Mutating an antibody against an antitoxin Xre/MbcA/ParS-like protein: a step-by-step walk-through

The target is an antitoxin Xre/MbcA/ParS-like toxin-binding domain-containing protein from Microvirga, perhaps only one domain of it: MSETFTPYTKTHTDLLLEKAIIHLDSQINGLRSLKGSGPEIAAVIGKAHEVFGDLGALWLVRHNQVLQSVPLDIILQGKMDRVLQLLSQIEYGVYI
The starting binder is an antibody Fv, heavy chain (HC) variable domain first, then light chain (LC): VH: EVQLQQFGAELVKPGASVKISCKASGYTFTKFNMDWVKQSHGKSLEWIGDINADSGETVYNQKFKGKATLTVDKSSSTAYMELRSLTSEDTAIYYCARYYRLRHDHWGQGTSVTVSS VL: DIVMTQSPSSLSVSAGEKVTMSCKSSQSIEEKLEGNRSPAWYQQKPGQPPKLLISGLSTRASGVPDRFTGSGSGTDFTLTISSVQAEDLAVYYCQNSAPGSATFGAGTKLELK

Residues are numbered sequentially along each chain, not by an antibody scheme. The site on the target is mostly helical between K47 and W59, continues through the loop R62 to V66, and takes in the chain's end from L86 to I96. At the start, HC K31, F32 and Y99 meet target Y92, while HC D50, E57 and V59 meet target Y95. HC R101 pairs with target E50 and E91, and HC L102 rests on V51, F52 and I90. The LC reaches W59, R62, Q65 and D54. Structures and outcomes alike are computed and plausible, but nobody has tested them in the laboratory.

Each step mutates the parent sequence, meaning the best design so far; mutations are carried forward only if the result is predicted to be better.

Summary for the first step, L to H at position 102 of HC with L to S at position 57 of LC: a large predicted setback. HC L102 sits against target V51, F52 and I90, whereas LC L57 has no lasting contact. The model cannot place the mutant reliably, so no new contacts can be read. A likely reason is that H puts a polar ring where the target offers greasy side chains. The parent sequence stands.

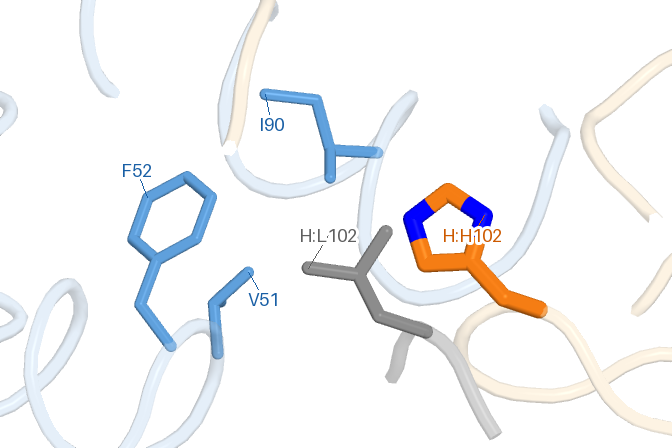
HC L102H beside target V51, F52 and I90, with the old side chain in gray, the new one in orange and the target's residues in blue. Only one of the repeated predictions is pictured each time, with dashes for its possible hydrogen bonds; the text goes by what most predictions agree on, which may be fewer bonds.

Next, the binder is altered by four mutations: F to Y at position 32 and Y to F at position 99 in HC, and E to K at position 34 and G to N at position 56 in LC. Its predicted grip on the target is greatly loosened, and neither mutation set so far is kept. In the parent sequence, HC F32 lies on target Y92, HC Y99 hydrogen-bonds to the backbone of I90, LC E34 touches F52, and the backbone of LC G56 bonds to that of D54. Y99F removes the hydroxyl behind the I90 bond, which may contribute, but four mutations together cannot be untangled.

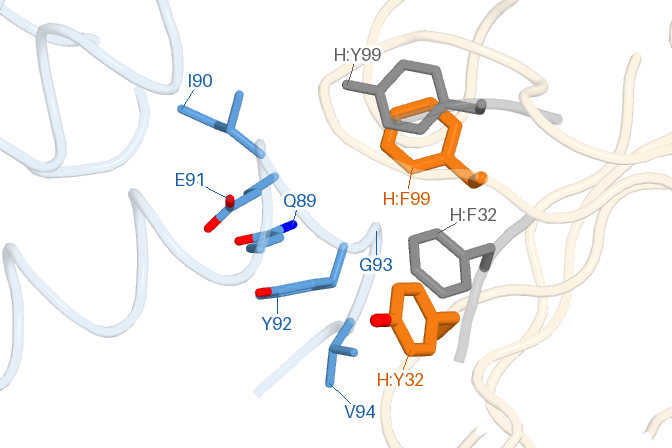
HC Y99F and F32Y near target I90, E91, Y92 and G93.

Introduced into the unchanged parent sequence, Y to W at position 100 of HC and P to S at position 99 of LC produce a large predicted loss in binding. HC Y100 hydrogen-bonds to target E91 and lies on E91 and Y92; LC P99 rests on G93. With the mutant, no dependable docking emerges. W is bulkier than Y and may fit poorly there, though P99S could share the blame.

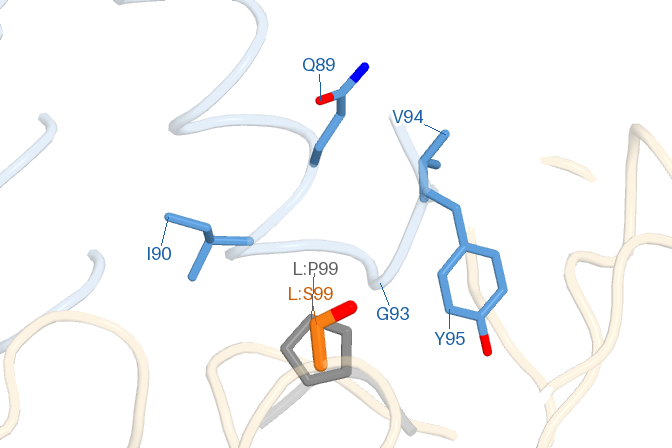
LC P99S near target I90, G93 and Y95.

The binder bearing Y to I at position 99 of HC and L to V at position 33 of LC is predicted to stick to the target far worse than the parent sequence, which is retained. HC Y99 bonds to the backbone of I90 and covers Y92 and G93. LC L33 touches I90, and its backbone bonds to W59. I at position 99 has neither ring nor hydroxyl, a probable handicap, while L33V is a milder change between two greasy residues.

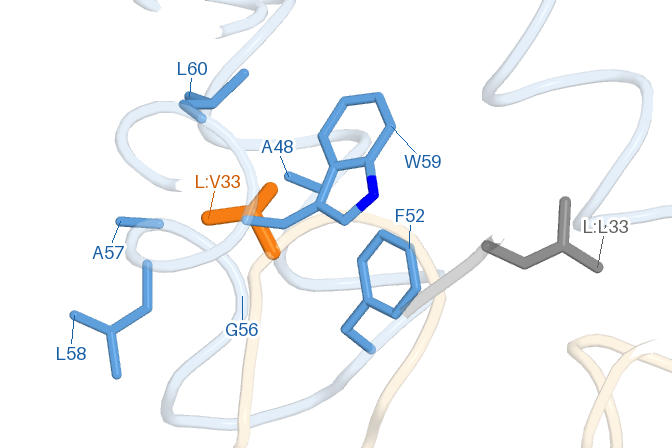
LC L33V, laid onto the earlier design's pose, near target F52, L58 and W59.

With N to F at position 52 and R to L at position 101, both in HC, predicted binding comes out much weaker than for the parent sequence. N52 only grazes target Y95. R101 does far more: it forms salt bridges with E50 and E91, lies against V51, and shares a backbone bond with E91, despite having the like-charged K47 nearby. L carries no charge to answer the two acids, which probably explains much of the loss. Nothing is carried forward.

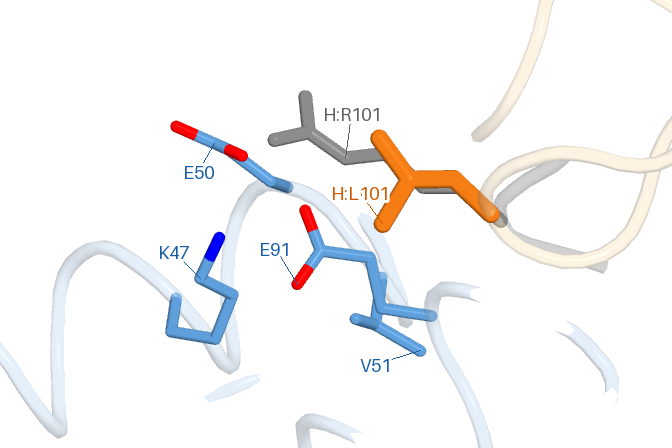
HC R101L near target K47, E50, V51 and E91.

By the model's reckoning, the variant with Y to D at position 100 of HC and G to A at position 100 of LC is a far weaker binder than the parent sequence. LC G100 has only a marginal contact with Y95. HC Y100, by contrast, sits beside E91, so D probably sets one negative charge against another. The parent sequence is unchanged.

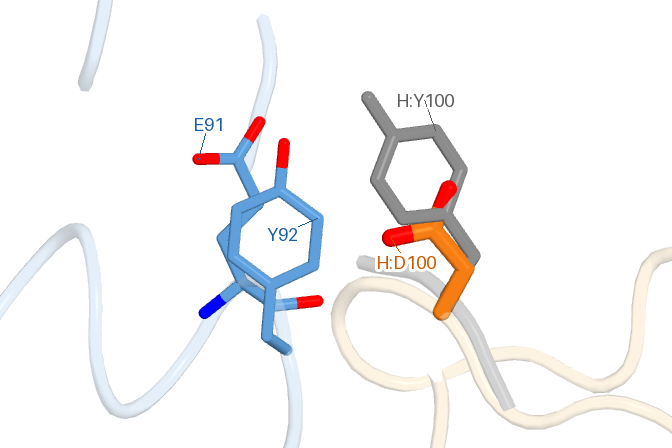
HC Y100D, laid onto the earlier design's pose, near target E91 and Y92.

Summary for K to W at position 31 of HC, with E to H at position 30, L to N at position 33 and G to V at position 100 of LC: a large predicted setback, not kept. HC K31 hydrogen-bonds to target Y92 and lies against it. LC E30 has no steady partner, and LC G100 is marginal. One plausible cost is swapping the slim, charged K for a large, uncharged ring, but the step does not isolate it.

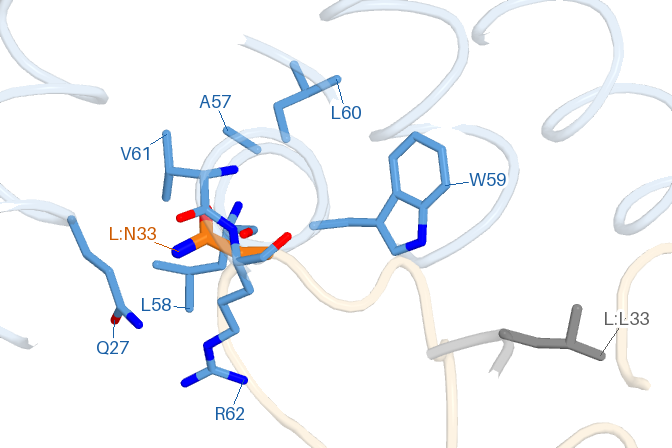
LC L33N, laid onto the earlier design's pose, near target L58, W59 and R62.

The binder is altered by Y to R at position 99 of HC and G to N at position 35 of LC. Its predicted grip is thereby greatly loosened, and the parent sequence remains. Y99 is again the residue on Y92 and G93 with a bond to the backbone of I90; the backbone of LC G35 bonds to R62. R replaces an aromatic ring with a long charged chain, which probably suits this spot less well.

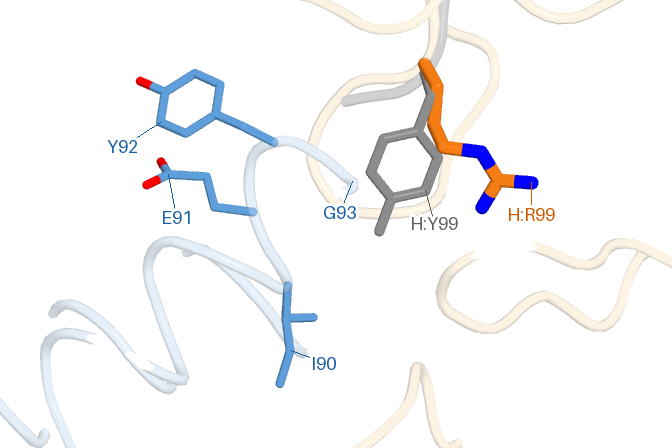
HC Y99R, laid onto the earlier design's pose, near target I90, Y92 and G93.

Introduced into the parent sequence, E to G at position 57 and Y to L at position 100 of HC, with K to Q at position 32 and E to S at position 34 of LC, produce a large predicted loss in binding. HC E57 touches Y95, LC K32 touches Q65, and LC E34 touches F52. Y100L removes both the ring on Y92 and the hydroxyl near E91, a reasonable suspect among four. All four are dropped.

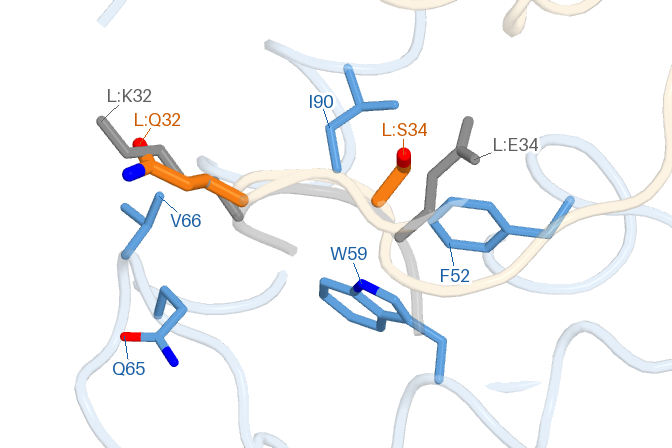
LC E34S and K32Q near target F52, W59 and Q65.

The binder bearing T to V at position 58 of HC and L to T at position 33 of LC is predicted to stick to the target about as well as the parent sequence. V58 keeps the same faint contact with Y95 that T58 had. T33 loses both the contact with I90 and the backbone bond to W59, and HC L102 lets go of V51. The contacts do not explain why these losses cost so little. With no gain, the parent sequence stays.

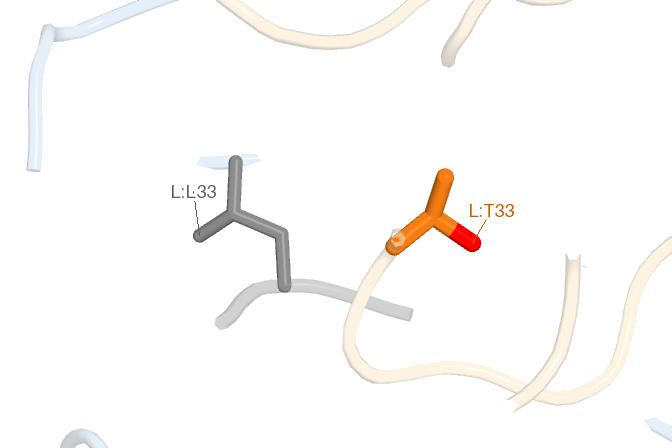
LC L33T in the new pose with the old binder laid over it, where no target residue is close enough to be drawn.

With D to A at position 50 and Y to Q at position 99 of HC, and K to I at position 32 and S to R at position 58 of LC, predicted binding comes out much weaker than for the parent sequence. HC D50 hydrogen-bonds to target Y95, and LC S58 to D54. A has no polar group to replace D's side-chain bond, a likely cost, though the other mutations may matter as much. None is kept.

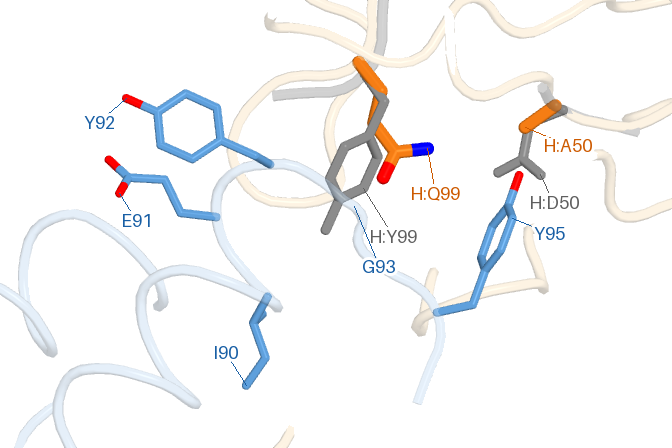
HC Y99Q and D50A, laid onto the earlier design's pose, near target I90, Y92, G93 and Y95.

By the model's reckoning, the variant with Y to F at position 100 of HC and E to N at position 30 of LC is a stronger binder than the parent sequence. F100 gives up the hydrogen bond to E91 but still lies on E91 and Y92. LC position 30 has no steady contact before or after. Perhaps the ring matters more here than the hydroxyl. Both mutations are carried forward, so the parent sequence now has F100 and N30.

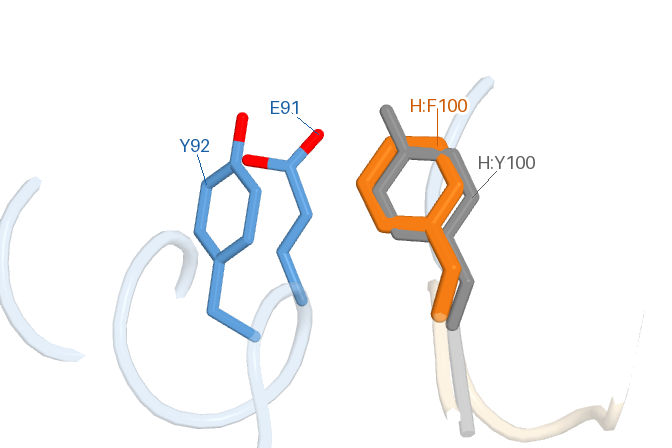
HC Y100F near target E91 and Y92.

Summary for F to L at position 100 of HC and N to L at position 36 of LC: a plain predicted setback. L100 still touches E91 and Y92, and LC L36 keeps L58 while adding R62. Contacts alone therefore do not account for the drop; losing the aromatic ring beside Y92 is one possible reason. F100 and N36 remain.

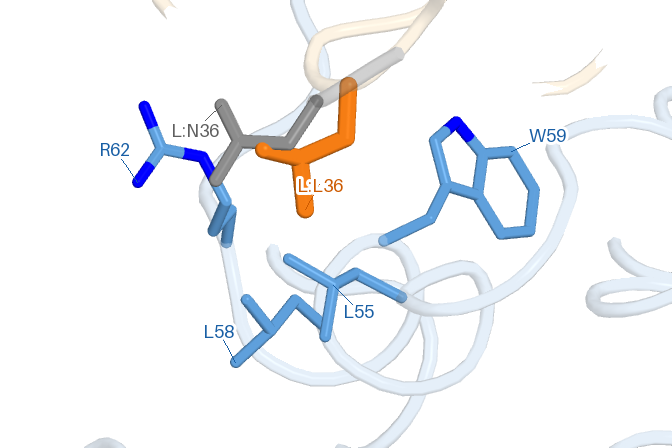
LC N36L near target L55, L58, W59 and R62.

The binder is altered by R to K at position 101 of HC and L to I at position 33 of LC. Its predicted grip on the target is greatly loosened, and both mutations are discarded. R101 still pairs with E50 and E91 in the parent sequence, and the backbone of LC L33 now bonds to N64 as well as W59. K keeps the positive charge but not R's broader charged group, so charge alone may not be enough.

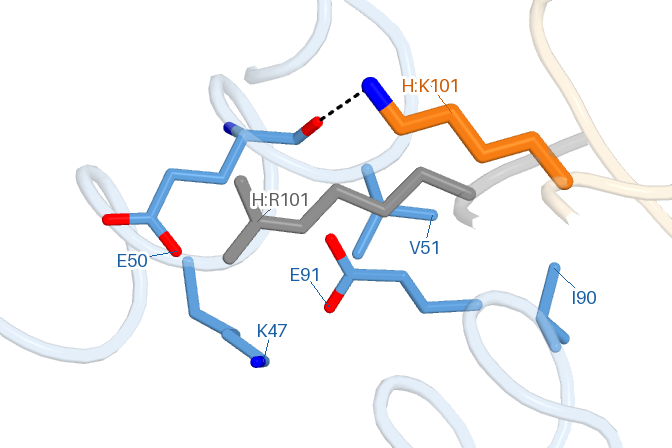
HC R101K near target K47, E50, V51 and E91.

Introduced into the parent sequence, N to Y at position 33 and R to Y at position 101, both in HC, produce a large predicted loss in binding. N33 hydrogen-bonds to the backbone of target G93, and R101 serves E50 and E91 as before. Y cannot supply R's positive charge, a probable cause, although the bulkier residue at position 33 may also hurt. The parent sequence is untouched.

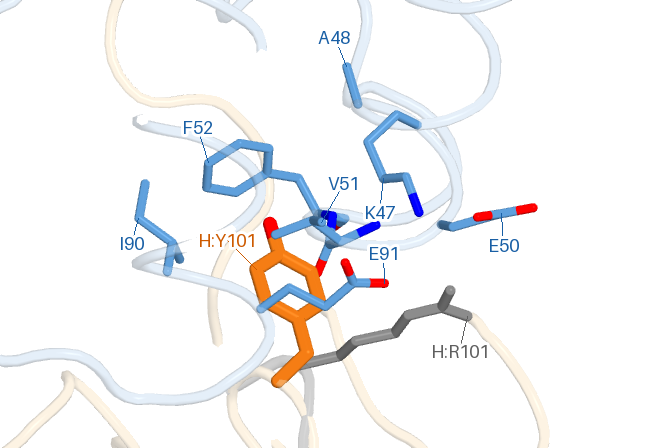
HC R101Y, laid onto the earlier design's pose, near target E50, V51 and E91.

The binder bearing I to V at position 29, N to E at position 30, K to M at position 32 and A to G at position 98, all in LC, is predicted to stick to the target far better than the parent sequence. V29 now touches L55, and E30 reaches L58 and R62, where I29 and N30 had no steady contact. LC L33 gains F52, L55 and L58, though its backbone bonds to W59 and N64 disappear, as does that of HC E57 to Y95. M32 and G98 make no steady contact. E30 restores the starting residue, and its negative charge may suit R62, but the four mutations share the credit. All are carried forward.

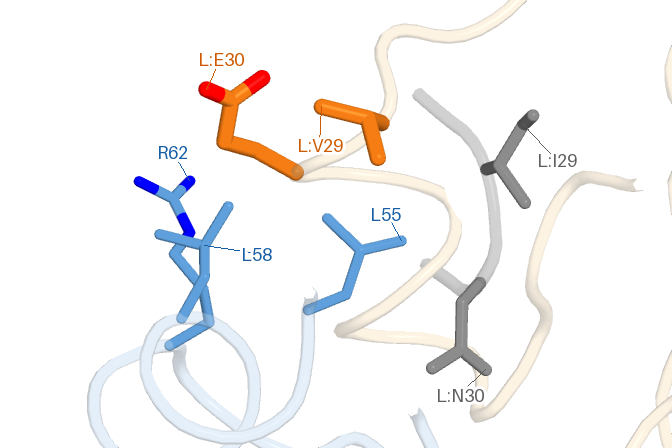
LC N30E and I29V in the new pose, with the old binder laid over it, near target L55, L58 and R62.

The last parent sequence is the overall best, predicted to bind far better than the start, from which it differs by Y100F in HC and I29V, K32M and A98G in LC: VH: EVQLQQFGAELVKPGASVKISCKASGYTFTKFNMDWVKQSHGKSLEWIGDINADSGETVYNQKFKGKATLTVDKSSSTAYMELRSLTSEDTAIYYCARYFRLRHDHWGQGTSVTVSS VL: DIVMTQSPSSLSVSAGEKVTMSCKSSQSVEEMLEGNRSPAWYQQKPGQPPKLLISGLSTRASGVPDRFTGSGSGTDFTLTISSVQAEDLAVYYCQNSGPGSATFGAGTKLELK

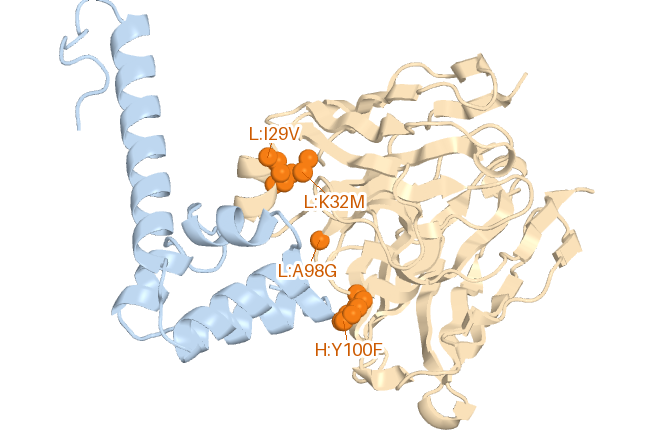
The whole final complex, with the target in pale blue, the binder in pale orange and the side chains that differ from the start as orange spheres.

What does this target want from a binder? The predictions favor an HC that holds the acidic pair E50 and E91 with R at position 101; L, K and Y there all accompany large losses, though never alone. Next to it, position 102 favors a greasy L against V51, F52 and I90, and polar H is best avoided. Position 99 favors Y, whose ring covers Y92 and whose hydroxyl reaches the backbone of I90; F, I, R and Q all appear in failed combinations. Position 100 favors a flat aromatic of modest size, F over Y, while W, D and L look unwise. K31, N33 and D50, which bond to Y92, G93 and Y95, are safest left alone.

On the LC, the predictions favor small or medium greasy side chains at positions 29 and 33, facing L55 and its neighbors, although T at position 33 is tolerated in one pairing. Acids at positions 30 and 34 suit R62, and S58 suits D54. Position 32 seems not to need its K. Because nearly every mutation traveled with others, these are leanings to test one at a time, not settled rules.